Q: What surface does this nanobody cover on its target, a CYTH domain-containing protein from Planctomycetota?

The target sequence is: MDLVHVEIEAKLKVDSPREVEQRLSQCGASFVGEVMQTDWYFDTADRELTAADKCLRLRIENTGSRERLVLACKGPKERDDYKKRQEAELEVNDAAATEALLGGLGYYRALAFNKRRRLWSLSGCEVALDELPLLGTFVEIEGPDAGAIARVQAMLGLSDVPHTPDSYACLIERQLSQQGQREIYL

The starting nanobody is: DVQLVESGGGLVQPGGSLRLSCAASGRTDNIVRLGWFRQAPGKEREFIGAIRANGDSTQYALSEKGRFTISRDNSKNTLYLQMNSLRPEDTAVYYCAASLRLRAKYERFYQYWGQGTLVTVSS

This is the structural model for those sequences.
């Protein structure tokens, strides 16, 4: 099924997203667009998905002219060098109905946050510059294989930046748990 | 900055064959996938299939039954759609499209589109 694929990416914390975009332009990358992504993460009351390193997410994307809702399920991460996990996704058209359906199955909204994403294409990879609440700025490079990702990372001058193995959800939740909160927005 | 021009459409009898061409020009170096879509009258645009820009893999819609073949000529920067055993239900405007995205199944992943070429299958 075309609804399941293996996601492979590098996530890199950066201090200067502007410098990365300047480098992308110098390398001949194509700008794809900017999107505001609001993510609702669902889990059981006992946190069964988190315990299994799985993710159930409703993503609300807004480009200013269009809103789109994507329900996704991600499997456990397979390697620590690159984030590699199976993913299935489905477009839906009603966030409240989706949440009600998931609630009927025992899955409740456990975490919510948004981010601003600026997406580029370079040498067969997608390069995303992400701005997140609390965490600052990251570059994600998603590609068909590890070699492609490494080449783009080198082109951007980011070869020495250590990969961040944790998901944004994990990083945000870790920060919010100290405050008793379960949502944060830009 | 990427231009796509389809050609090869026309009138064909049921059971016949037709080859569509799509010439790509401009800044094509970051294109990840090239694809074919069609739109029958009164219907939504429908994915036919796509080929990775380096030519090493081809993906077809699940509904495709093997009558259509996508290929490309890298030296001419040209995408082809070979259509065989054509039926009246294949009557549609056929579109060439190019994507900057790894996921190229849905039309929203395609940033560049041709103007379309009409294929009419009728006796």

A: It covers several strands and their adjoining loops. Its CDR1 lies near target G28 to S30 and S121 to G124, while CDR3 reaches from target V32 and L119 across a charged surface that includes R68, E87, E89, E126 and E142. Numbering is sequential along each chain and follows no antibody scheme. All structures here are modeled, and the binding effects estimated from them have not been tested experimentally.

Q: The first round is R52A+Q111F, in CDR2 and CDR3. How does it compare with the start?

A: It comes out far behind in the prediction. In the starting binder, R52 only grazes target P144, and Q111 only grazes target V32. The variant has no reliable modeled placement, and such light contacts do not explain so large a drop. The start remains the running best.

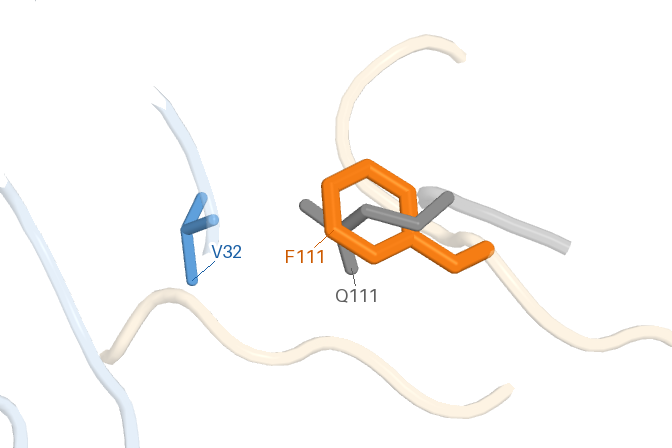
Q111F is shown near target V32, with the old side chain gray, the new one orange and the target's residues blue. These views use one predicted model apiece and draw its polar contacts as dashes; the text counts only contacts that most of the models share.

Q: What about R101E+L102W, both in CDR3?

A: The calculation strongly disfavors the pair. Binder R101 rests against target L119 and forms a salt bridge with E126, while binder L102 lies against target E126 and E142. The variant cannot be placed with confidence. Charge reversal beside a glutamate could be responsible, as could crowding by tryptophan.

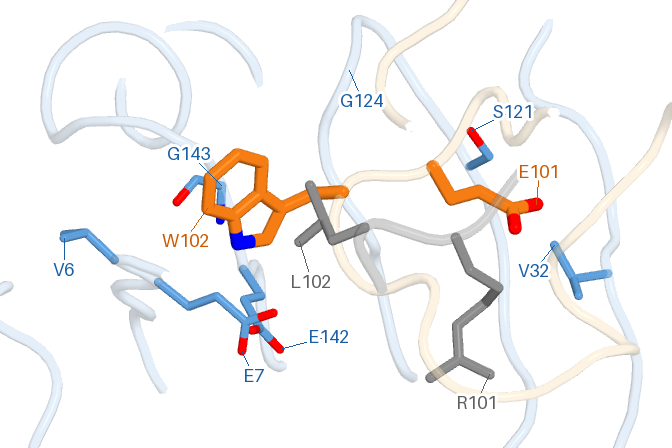
R101E+L102W is shown among target residues including E7, V32, S121 and E142.

Q: How does N30H+R101Y fare, spanning CDR1 and CDR3?

A: It is predicted to bind far worse. Binder N30 hydrogen bonds with target G28, S30 and S121, an arrangement a histidine ring may not fit. Tyrosine also removes the charge that binder R101 offers target E126. The new contacts are uncertain, and neither substitution can be blamed alone.

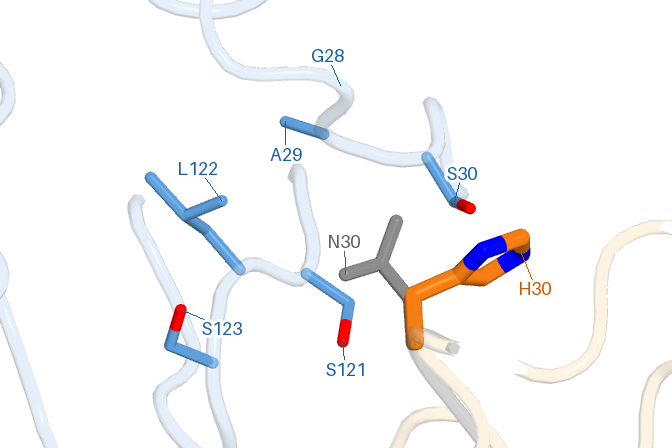
N30H is overlaid on the earlier design's pose, beside target G28, S30 and S121.

Q: And R103Y+Q111Y, within CDR3?

A: That variant is far inferior by the score. Binder R103 forms salt bridges with target E87, E89 and E142 and a hydrogen bond with H5, whereas binder Q111 hardly reaches the target. No dependable pose emerges. Taking a positive charge away from those glutamates is a plausible cause, though the pair does not isolate it.

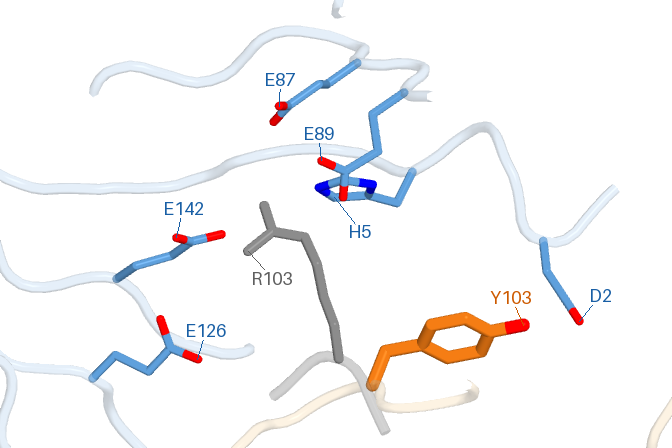
R103Y is overlaid on the earlier design's pose, near target H5, E87, E89 and E142.

Q: What does R108D do, further along CDR3?

A: It comes out ahead in the prediction and becomes the running best. Binder R108 has a salt bridge with target E91 but sits close to the like charges of target R66 and R68. Aspartate forms salt bridges with those arginines instead, probably turning repulsion into attraction. Binder F109 also settles against target R68, while binder L100 loses its backbone hydrogen bond to target S121.

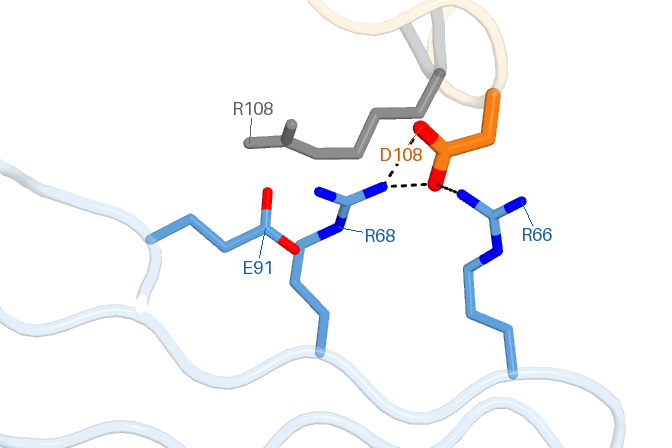
R108D is shown with target R66, R68 and E91.

Q: With D108 carried forward, how does R103K compare?

A: The prediction is essentially unchanged, so R103 stays. Lysine keeps the salt bridges to target E87 and E89 but gives up H5 and E142. Elsewhere, binder Q59 gains a hydrogen bond to target D2, and binder R27 loses its bond to target G28. Positive charge may matter more here than arginine's particular shape.

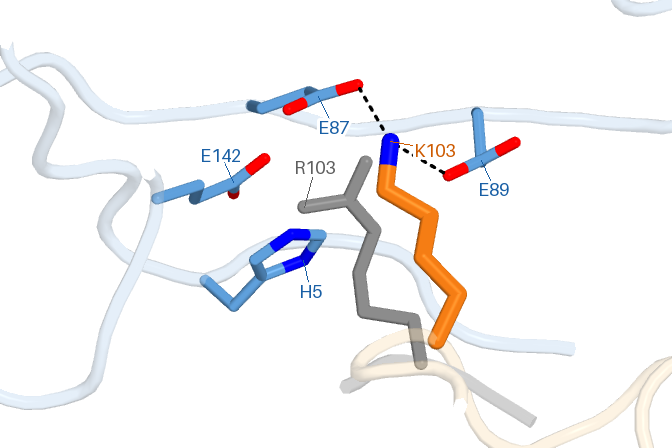
R103K is shown with target H5, E87, E89 and E142.

Q: What happens with N54H+D108L, in CDR2 and CDR3?

A: It falls far behind the running best in the prediction. Binder N54 only brushes target P144, but binder D108 pairs with target R66 and R68, and leucine cannot form those salt bridges. That loss is a reasonable suspect, although the variant has no trustworthy pose and the histidine may contribute.

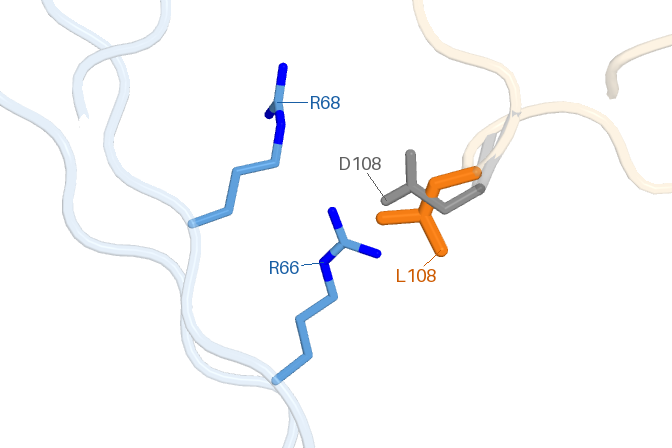
D108L is shown beside target R66 and R68.

Q: How about L100M, near the beginning of CDR3?

A: The two are about level by the score, and leucine is retained. Methionine lies against target S30, V32 and S121 just as leucine does, suggesting that this patch accepts either nonpolar chain. Binder R27 loses its hydrogen bond to target G28 at no evident cost.

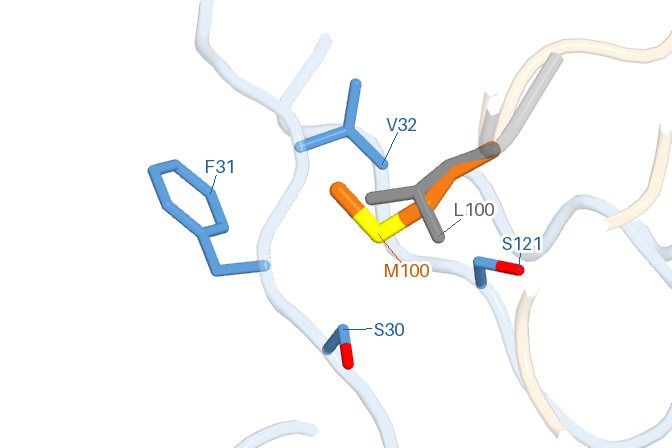
L100M is shown against target S30, F31, V32 and S121.

Q: Where does D29E+N30D, in CDR1, stand?

A: It is heavily disfavored by the calculation. Binder D29 scarcely meets target S123, while binder N30 hydrogen bonds to the backbone of target G28 and S123. Aspartate has asparagine's shape but lacks its amide hydrogen bond donor, so it may be unable to satisfy backbone carbonyls. This remains an inference, since both residues change and the variant's placement is unresolved.

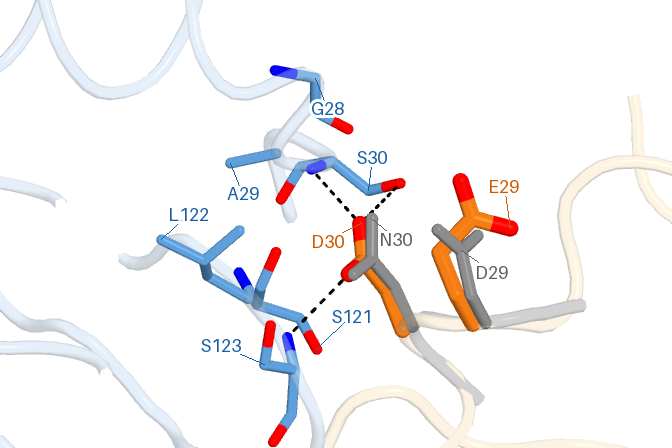
D29E+N30D is shown near target G28, S30, S121 and S123.

Q: What comes of I31L+F109E, in CDR1 and CDR3?

A: This pair is predicted to bind better, and both substitutions join the running best. Binder F109 leans on target R68, whereas glutamate forms a salt bridge with it, as binder D108 gives up its own. Binder position 31 goes from no consistent contact to a light touch on target G124.

Nearby, binder D29 gains a backbone hydrogen bond with target G124, and binder V32 and R52 meet target C125 and G143, respectively. Binder R101 loses its salt bridge to target E126. The gain could reflect charge matching, a closer CDR1 fit, or both.

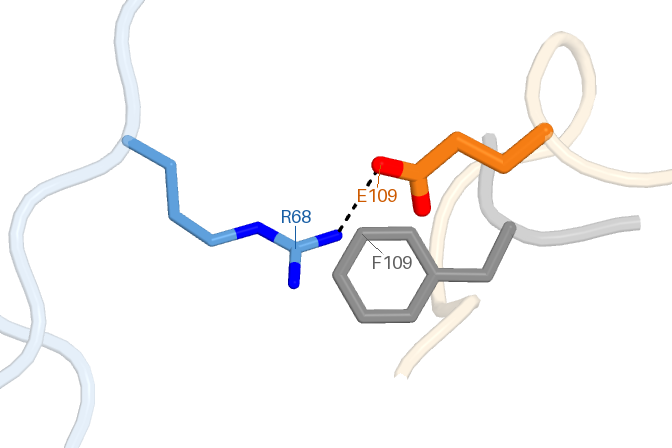
F109E is shown beside target R68.

Q: How does the round with N30K alone turn out?

A: The variant is far inferior by the score. Lysine keeps the backbone hydrogen bond to target S121 but loses asparagine's bonds to target G28, S30 and S123. Binder R27 also lets go of target G28. This substitution isolates position 30, and suggests that a short, neutral amide suits the site, consistent with the histidine and aspartate variants.

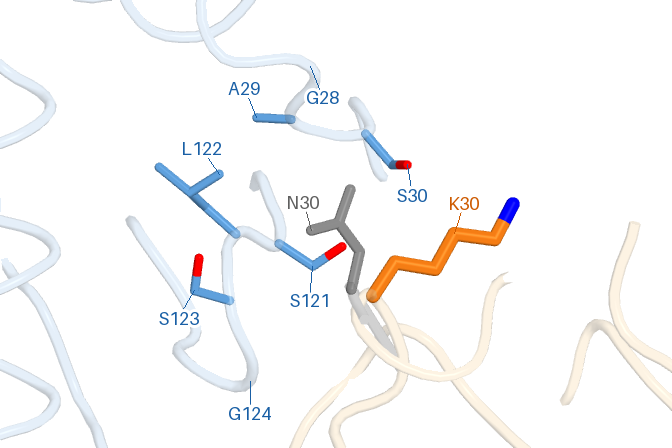
N30K is shown among target G28, S30, S121 and S123.

Q: What is the result for L100V+L102T in CDR3?

A: It comes out behind in the prediction. Valine keeps contact with target V32 and S121 but no longer reaches S30. Threonine hydrogen bonds to target E126 and E142, yet the backbone bond from binder position 102 to target E126 is gone. Binder R101 trades a salt bridge with target E61 for one with E126, and binder D108 regains target R68. Both new side chains branch next to the backbone and may fit this loop poorly, but their effects cannot be separated.

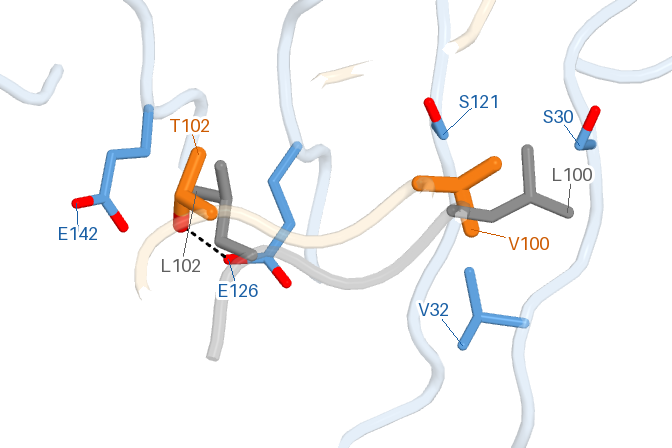
L100V+L102T is shown with target S30, V32, S121, E126 and E142.

Q: And L100H+L102A, at the same positions?

A: The calculation favors it, making it the running best. Histidine covers target S30, V32 and S121 as leucine does, and adds a hydrogen bond to S121. Alanine preserves the backbone bond to target E126 and still touches E126 and E142, so leucine's bulk seems unnecessary there. Binder R52 gains a hydrogen bond to the backbone of target E142, while binder R27 loses its bond to target G28. A polar ring plausibly suits the target's serines, though the credit belongs to the pair.

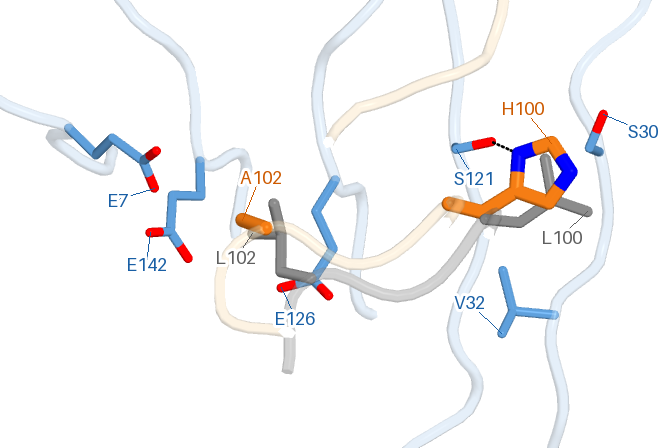
L100H+L102A is shown with target E7, S30, V32, S121, E126 and E142.

Q: On that background, what does R101S do?

A: It is predicted to bind worse. In the running best, binder R101 lies against target V32 and L119 without a salt bridge, and serine hardly reaches either. Binder H100 also loses contact with target V32, and binder R52 with target P144. New contacts, including a salt bridge from binder K105 to target E91, apparently do not compensate. Arginine's length may be what helps here.

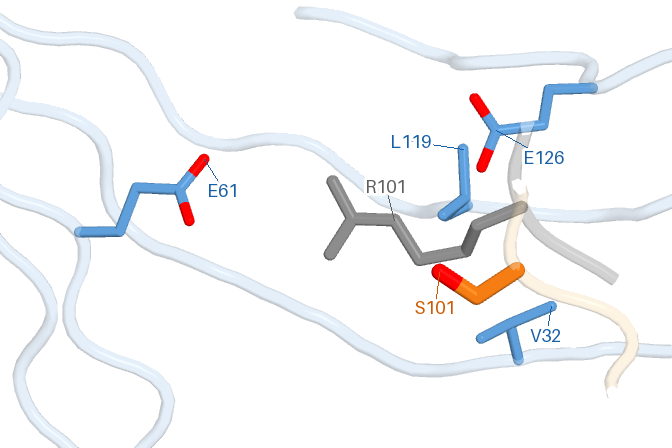
R101S is shown near target V32, E61, L119 and E126.

Q: How does R52K in CDR2 compare?

A: The prediction puts it far behind. In the running best, binder R52 forms a salt bridge with target E7, rests on G143 and P144, and hydrogen bonds to the backbone of G124 and E142. Lysine holds no consistent contact, and binder N54, H100 and A102 lose some packing too. Charge alone seems insufficient, probably because arginine's flat guanidinium group can donate hydrogen bonds across a wider span.

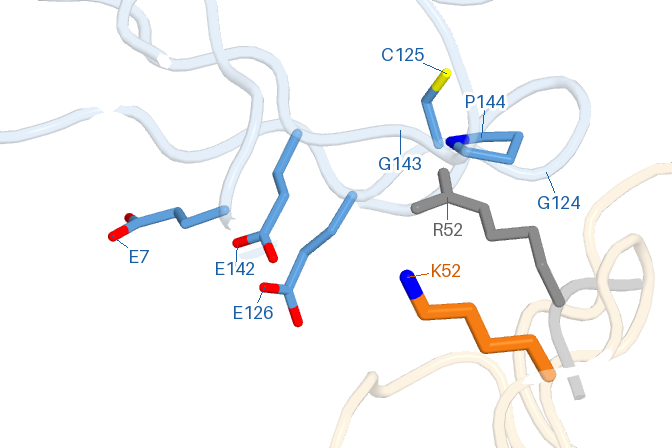
R52K is shown among target E7, G124, E142, G143 and P144.

Q: What about V32Q+E109Y, in the binder's CDR1 and CDR3?

A: It is strongly disfavored by the calculation. Glutamine keeps valine's contacts with target G124 and C125, reaches E126 and hydrogen bonds to the backbone of C125. Tyrosine hydrogen bonds to target E61, replacing a glutamate that by now only skims target R68. However, binder D29 loses its bond to target G124, and binder R52 loses its hold on target E142 and G143. Those disturbances may outweigh the new bonds, though which substitution causes them is unclear.

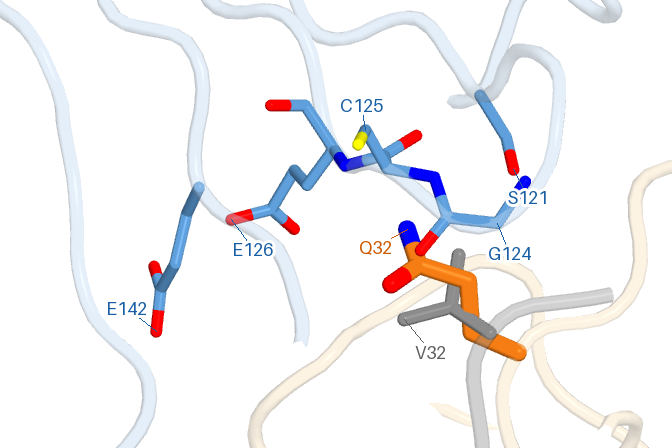
Binder V32Q is shown beside target G124, C125 and E126.

Q: How does N54L in CDR2 fare?

A: The calculation has no clear preference, so N54 stays. Leucine keeps the packing against target G124 and P144 but lacks asparagine's hydrogen bond to the G124 backbone. Binder D29 also loses its bond to that glycine. These bonds appear dispensable, or else leucine's packing offsets their loss.

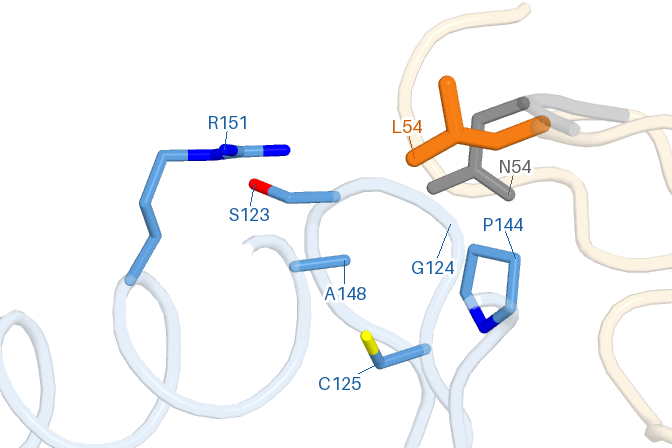
N54L is shown near target S123, G124, C125 and P144.

Q: Which design ranks highest overall?

A: The one carrying I31L+L100H+L102A+R108D+F109E. It is predicted to bind far better than the start, and its interface is modeled with confidence.

Its sequence is: DVQLVESGGGLVQPGGSLRLSCAASGRTDNLVRLGWFRQAPGKEREFIGAIRANGDSTQYALSEKGRFTISRDNSKNTLYLQMNSLRPEDTAVYYCAASHRARAKYEDEYQYWGQGTLVTVSS

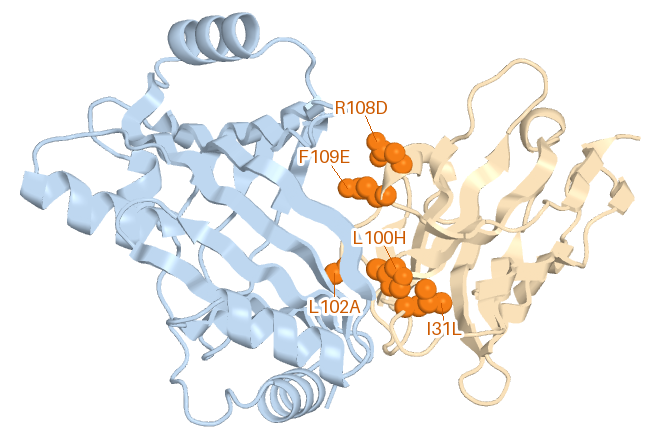
The whole final complex is shown with the target pale blue, the binder pale orange and the side chains that differ from the start as orange spheres.

Q: So what does this target want from a binder?

A: The predictions favor precise hydrogen bonding to its backbone, from asparagine at binder position 30 and arginine at 52. They also favor locally matched charge: arginine or lysine at binder 103, facing target E87 and neighboring glutamates, and aspartate at 108, facing target R66 and R68. Glutamate at binder 109 is favored together with leucine at 31.

For packing, the binder does best in the calculation with arginine's long side chain at 101 and with histidine at 100 paired with alanine at 102. Valine is retained at binder 32, against target G124 and C125, while binder 54 accepts asparagine or leucine.

The predictions argue against lysine at binder 30 or 52, serine at 101 and arginine at 108. On the weaker evidence of paired substitutions, they also discourage removing the charge at 103 or 108, combining valine at 100 with threonine at 102, and adding hydrogen bonds at the expense of the contacts made by binder R52.